Designing a minibinder against pancreas/duodenum homeobox protein 1

The target, annotated as pancreas/duodenum homeobox protein 1 from bacteria (possibly a single domain): MQAPDTNTFAALFERETLDRIFPADRADRFFEALLGDPEEGAYDIRLRYNSFQNGQLLFDLELHQRPKKCLACNLTYGLPTVFARHPIINVQEVVDQIGRLLEGRGHCKGWTLGATQERSRKLHIVPLIIDWEA

The starting binder, 85 residues long: SPEEERRRIEFKALYVAQMLLYDYARMPGPVREQAKRKLREVAERASSERLRRGAERIVESLDRVGAEGIARLAREFLELVEEAQ

Folding the sequences together gives this model.
Amino acid sequence: MQAPDTNTFAALFERETLDRIFPADRADRFFEALLGDPEEGAYDIRLRYNSFQNGQLLFDLELHQRPKKCLACNLTYGLPTVFARHPIINVQEVVDQIGRLLEGRGHCKGWTLGATQERSRKLHIVPLIIDWEA
Amino acid sequence: SPEEERRRIEFKALYVAQMLLYDYARMPGPVREQAKRKLREVAERASSERLRRGAERIVESLDRVGAEGIARLAREFLELVEEAQ
């Protein structure tokens, strides 16, 4: 298989594919573990593709405010360290699944979570940065 | 299971420690009360005695010290979380 181009990556990382890799129920399980009740969670977590640049696949863990909740009140800037280590969020499994989807096009050399970015009052982003060698 | 409960409490402690370190300046009163509730659960249920006592100290101090004092306590507490894990 050939190294993917820009259009190939976008075609591989459609919303439905990424929702299978990071199902919506992971957020509920995370909040059940953290708070004792998934309905107390202030946000949904969704995996979305951003880009490929400088040898890195960039994804976003999007934190979407739930109805009648306050995302900003939940102070998301500490989450990268928590998510990176949390067995329910399980970033390593996400990276493994992305790697399997790209089998034959390269391999993962490592990953990290970037600092939380506030895109709006209702949407915060934790970047997932995958070092990739085509 | 008891091991799952232990890990749940330890991750709750990690969560609060990170929020105090990164978000304290933005922490309004209701969020501060949420943090105290989480810390009280750690103080009551963590398997590590040092972690329990660390959580108690932060609850007792949270409204009495400035941002630098809370950051120092949070860093010390994070070390206790790391030791427990």

The site was a largely nonpolar patch formed by the target's A33, L34, L79, T81 and V82, with C73, L75, Y77 and G78 on one side and R85, H86 and P87 on another. The starting binder laid its first helix across it, with further contacts from M27 in the following loop, V31 in helix 2 and E82 in helix 4.

All structures and changes in binding described here came from a prediction model, and none was measured at the bench. Each mutant was made from, and compared with, the best design up to that point, called the parent.

1. Q18K was predicted to weaken binding, and the starting design remained the parent. The binder's Q18, on helix 1, had rested against the target's G78, T81 and V82. With lysine there, the model could not place the binder reliably. One plausible reason is that this uncharged surface offers nothing to offset the cost of burying a positive charge.

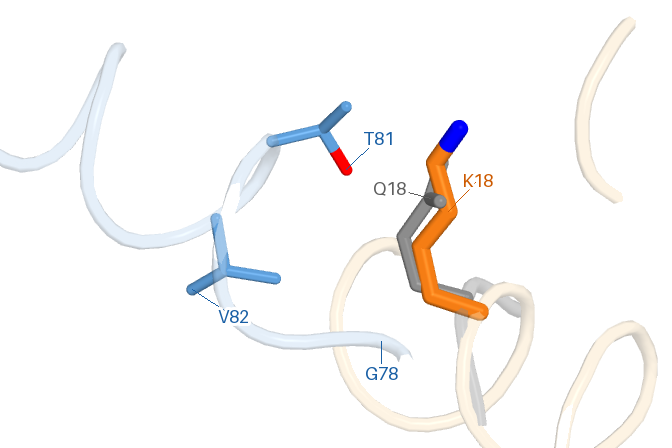
Q18K beside the target's G78, T81 and V82, with the old side chain in gray, the new one in orange and target residues in blue. Throughout, dashed lines are the polar contacts of just the one model drawn; the text counts only contacts that most of the models share.

2. Q18M outperformed the parent in silico and was carried forward. Methionine met the same target residues as glutamine had: G78, T81 and V82. It has a similar reach but no amide in need of hydrogen bonds, so it probably suited the nonpolar surface better. The predicted order here, methionine over glutamine over lysine, followed the ease of burying each side chain.

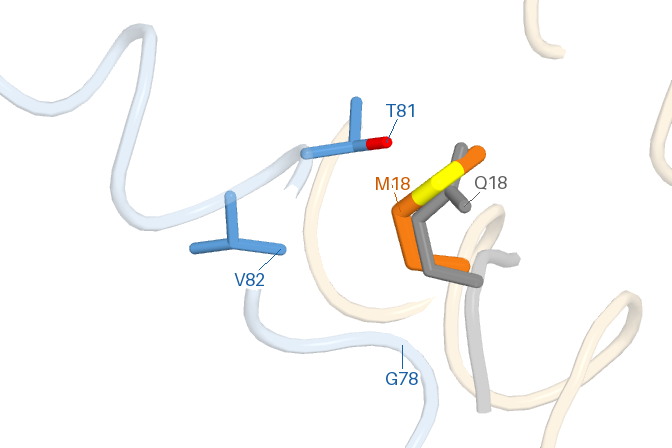
Q18M with the target's G78, T81 and V82.

3. Y22S+S47G was a far poorer predicted binder and was dropped. The binder's Y22, on helix 1, had lain against the target's Y77 and G78, whereas S47 sat in a loop with no consistent target contact. The mutant gave no trustworthy binding pose. Serine may have been too short to cover that surface, but glycine could also have loosened the binder's loop, and the two were not tested separately.

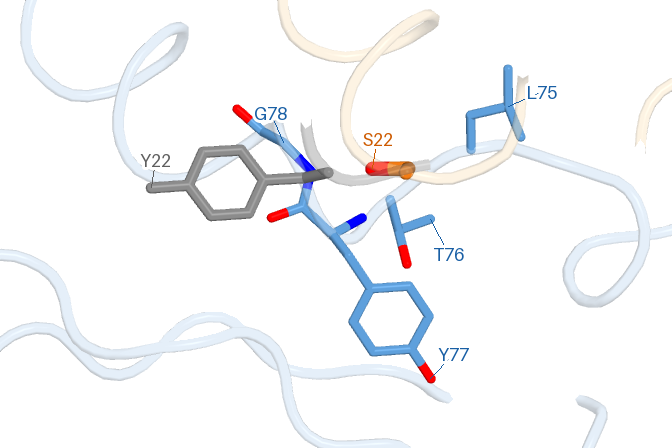
Y22S, laid onto the earlier design's pose, with the target's L75, T76, Y77 and G78.

4. R8M+K12Y underperformed by a wide margin in silico and was discarded. Early in helix 1, the binder's R8 had leaned on the target's A33, while K12 only grazed A33 and L34 in this parent. Again the model settled on no reliable pose. Both mutations exchanged a flexible, charged side chain for a more hydrophobic one, which may be unwelcome at the interface's edge, though neither can be blamed alone.

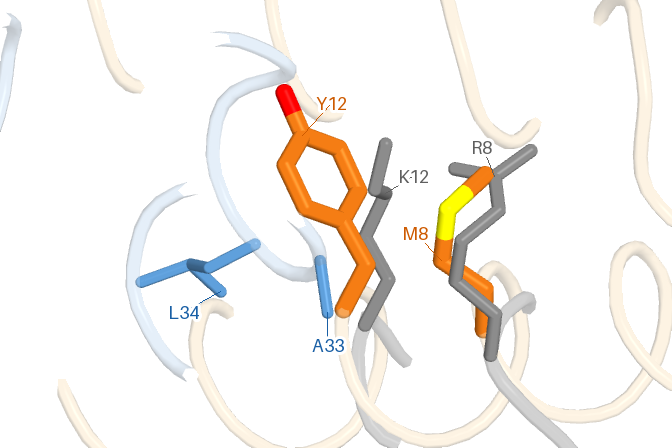
R8M+K12Y near the target's A33 and L34.

5. Y22R was predicted to strengthen binding, and this mutant became the parent. Arginine took over tyrosine's contacts with the target's Y77 and G78. Its long stem and flat guanidinium group can lie against an aromatic ring, which may be why it could stand in for tyrosine. The unchanged contacts do not explain why it came out ahead.

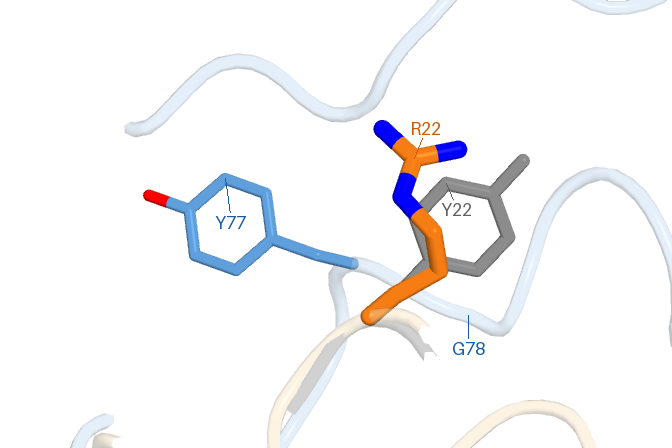
Y22R against the target's Y77 and G78.

6. M27Y+K38L was a better predicted binder, and both mutations were kept. In the loop after helix 1, the binder's M27 had touched the target's L75; tyrosine instead reached A72 and hydrogen-bonded to its backbone. On helix 2, L38 merely brushed the target's L34 and L35, as K38 had. Elsewhere, the binder's R8 and D23 gained hydrogen bonds to the target backbone at A33 and T76, respectively, and its Q34 met the target's L75. The added hydrogen bonds may have helped, but the gain belongs to the pair.

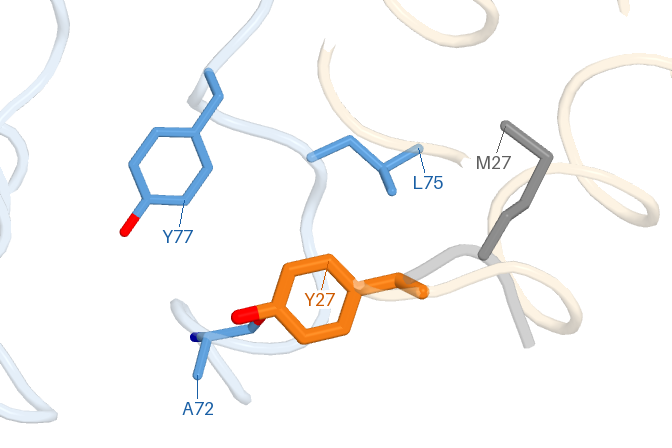
M27Y with the target's A72, L75 and Y77.

7. D23Q+V31D underperformed in silico and was set aside. The binder's D23, on helix 1, had contacted the target's L75 and Y77 and hydrogen-bonded to the backbone of T76, Y77 and G78. Glutamine bonded to the backbone of A72, N74 and T76 instead, while touching N74 and L75. On helix 2, V31 had rested on the target's L75, but aspartate only skimmed C73 and N74. The hydrogen bond from binder R8 to target A33 also disappeared. Either the longer side chain at 23 or the charge replacing a nonpolar contact at 31 could have been responsible.

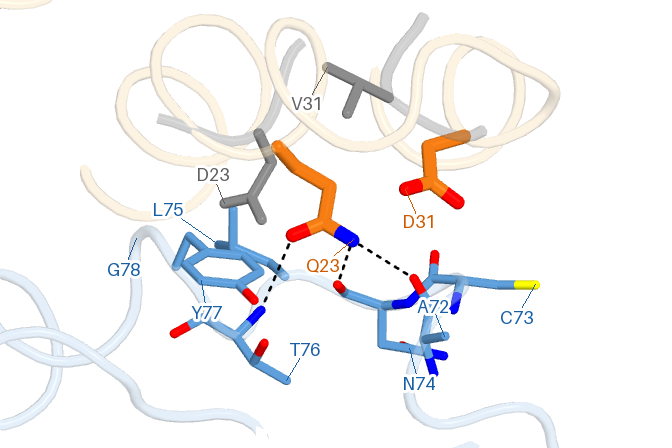
D23Q+V31D beside the target's stretch from A72 to G78.

8. F11I left predicted binding about the same, so the parent kept phenylalanine. Isoleucine, on helix 1, sat against the target's R85, H86 and P87 just as the ring had. This part of the site appeared to accept a sizeable hydrophobic side chain whether or not it was aromatic.

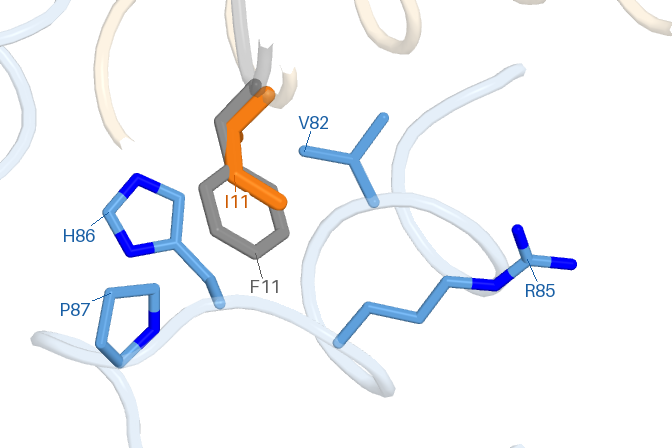
F11I with the target's V82, R85, H86 and P87.

9. D23F was predicted to weaken binding sharply and was not kept. Phenylalanine lay against the target's C73, N74 and L75, giving up aspartate's backbone hydrogen bonds and its contact with Y77. The binder's V31 and Q34 both lost touch with target L75, and its Y15 shifted from target L79 to L75. These changes suggest that the ring was too bulky to sit beside the target's loop without disturbing the surrounding fit.

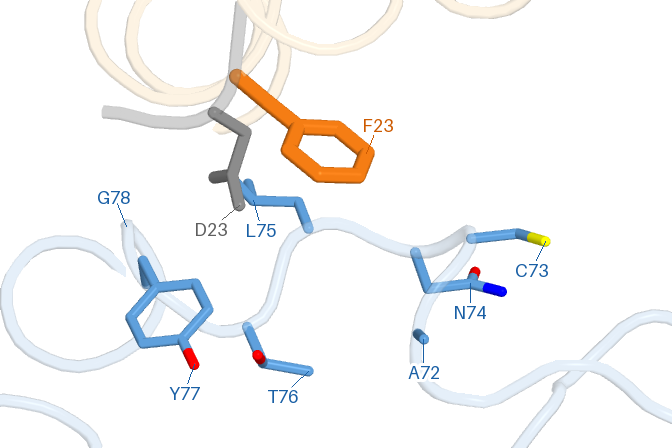
D23F next to the target's stretch from A72 to G78.

10. F11D+L14R made for a poorer predicted binder, and the parent stayed. Where the binder's F11 had spanned the target's R85, H86 and P87, aspartate retained only H86. One helical turn along, L14 had contacted target V82 and R85; arginine lost V82 and brought its positive charge close to that of R85. The binder's R7 picked up contacts with the target's R85 backbone and P87, evidently without making up the difference. Lost hydrophobic contact and charge repulsion are both plausible causes.

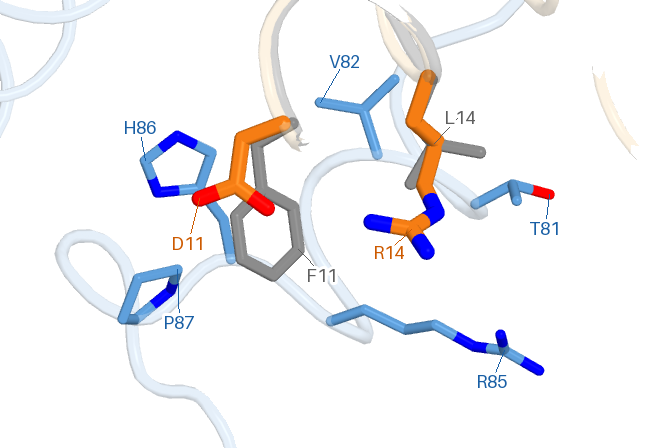
F11D+L14R near the target's T81, V82, R85, H86 and P87.

11. E82S performed about as well as the parent in silico and was not adopted. The binder's E82, on helix 4, had formed a salt bridge with the target's R85, which serine scarcely reached. The bridge apparently contributed little, as is common when water competes for both charges.

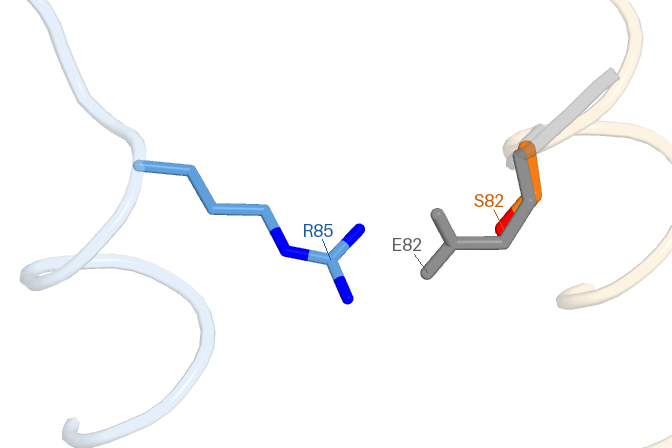
E82S opposite the target's R85.

12. K12T made no real difference to predicted binding, and lysine stayed. In this parent, the binder's K12 touched the target's L34 and hydrogen-bonded to its backbone, whereas threonine made only glancing contact with A33 and L34. That hydrogen bond therefore looked dispensable.

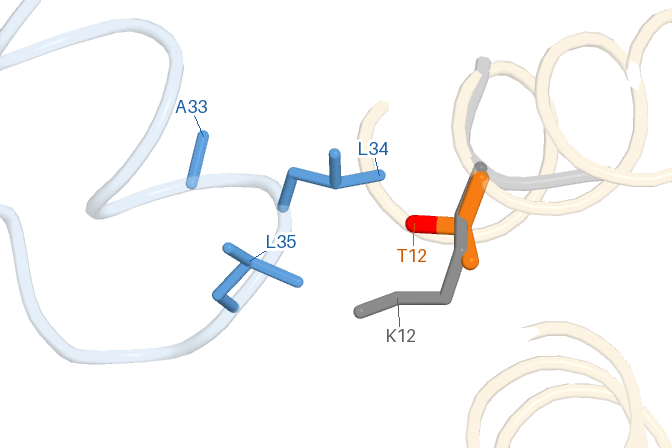
K12T near the target's A33, L34 and L35.

13. R22Y+D23V outperformed the parent in silico and replaced it. The restored tyrosine met the target's Y77 and G78, as arginine had. Valine traded aspartate's backbone hydrogen bonds for contacts with target C73 and L75. Along helix 1, the binder's L14 gained target T81, and Y15 and M18 gained L75, although Y15 left L79, R26 left Y77 and V31 left L75. A compact nonpolar residue at 23 may have let the helix settle where phenylalanine could not. Still, valine was never tried alone, and since arginine had earlier beaten tyrosine at 22, the two positions may depend on each other.

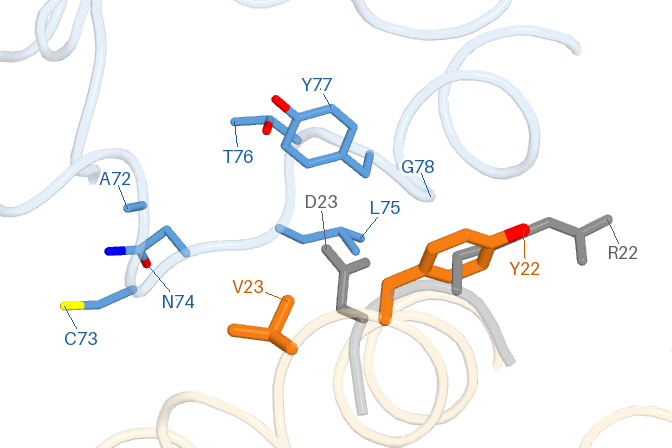
R22Y+D23V beside the target's stretch from A72 to G78.

14. L14W+M19V was predicted to bind much more weakly and was rejected. On helix 1, tryptophan kept leucine's contacts with the target's T81 and V82, and valine kept methionine's with L75. The losses came earlier in the helix: binder F11 parted from target R85 and P87, and binder R8 lost its hydrogen bond to A33. The large indole may have pried that end away, although valine, a poorer helix former than methionine, could share the blame.

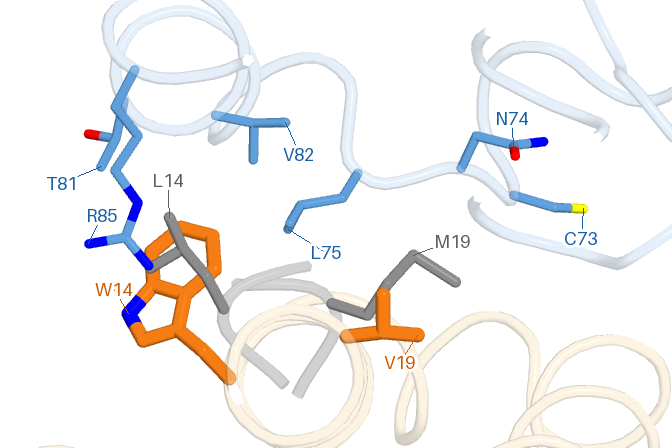
L14W+M19V with the target's C73, N74, L75, T81, V82 and R85.

15. L14N fell far below the parent in silico and went no further. Asparagine is close to leucine in size but polar, and it lost the target's T81 and hardly met V82. The binder's M18 also lost T81, and its R8 came off target A33. This single mutation suggested that hydrophobic contact at 14 helps to seat the neighbouring residues too.

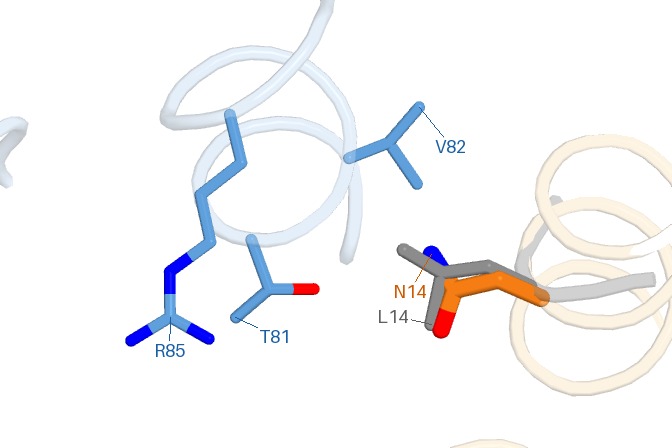
L14N near the target's T81, V82 and R85.

16. L14G was a much poorer predicted binder, leaving the parent in place. With no side chain, position 14 had no lasting contact with the target, and the binder's M18 slipped off target T81 and V82 as well. Glycine probably left a gap and may also have destabilized the helix. Taken together, the variants at 14 pointed to a need for a medium-sized hydrophobic residue.

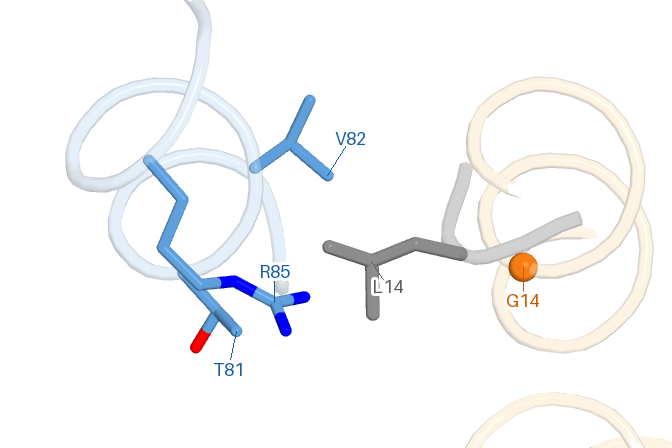
L14G near the target's T81, V82 and R85.

The best design overall was mutant 13, which differed from the start by Q18M+D23V+M27Y+K38L. It was a far better predicted binder than the starting design, and its interface was modelled with confidence.

Its sequence: SPEEERRRIEFKALYVAMMLLYVYARYPGPVREQAKRLLREVAERASSERLRRGAERIVESLDRVGAEGIARLAREFLELVEEAQ

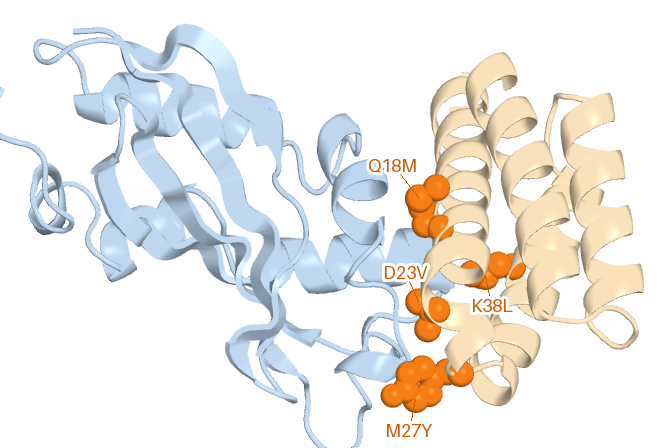
The final complex, with the target in pale blue, the binder in pale orange and the side chains that differ from the start as orange spheres.

For this target, the predictions favor a helix with a hydrophobic face covering the target's L75, T81 and V82. On the binder, that meant leucine at 14 and methionine at 18, supported by phenylalanine or isoleucine at 11 against target R85, H86 and P87. Binder Y15, reaching target F30, L34, L75 and V82, and binder M19, on L75, completed the face, though Y15 was never varied and M19 only in a pair.

Toward the target's A72 to G78 stretch, the predictions favor a long side chain with a flat end, tyrosine or arginine, at binder position 22, a compact one such as valine at 23, and tyrosine at 27. The last two, like L38 beside target L35, were introduced only in pairs. At the edges, binder R8 hydrogen-bonded to target A33 and binder R37 formed a salt bridge with target E40, but neither was tested alone, and the polar contacts of binder K12 and E82 could each be given up at little predicted cost.

The predictions argue against lysine at binder position 18, a polar or missing side chain at 14 and a bulky ring at 23. Less certainly, because the evidence came from paired mutations, they also discourage charges at 11, 14 and 31, tryptophan at 14, serine at 22 and hydrophobic replacements at 8 and 12 together.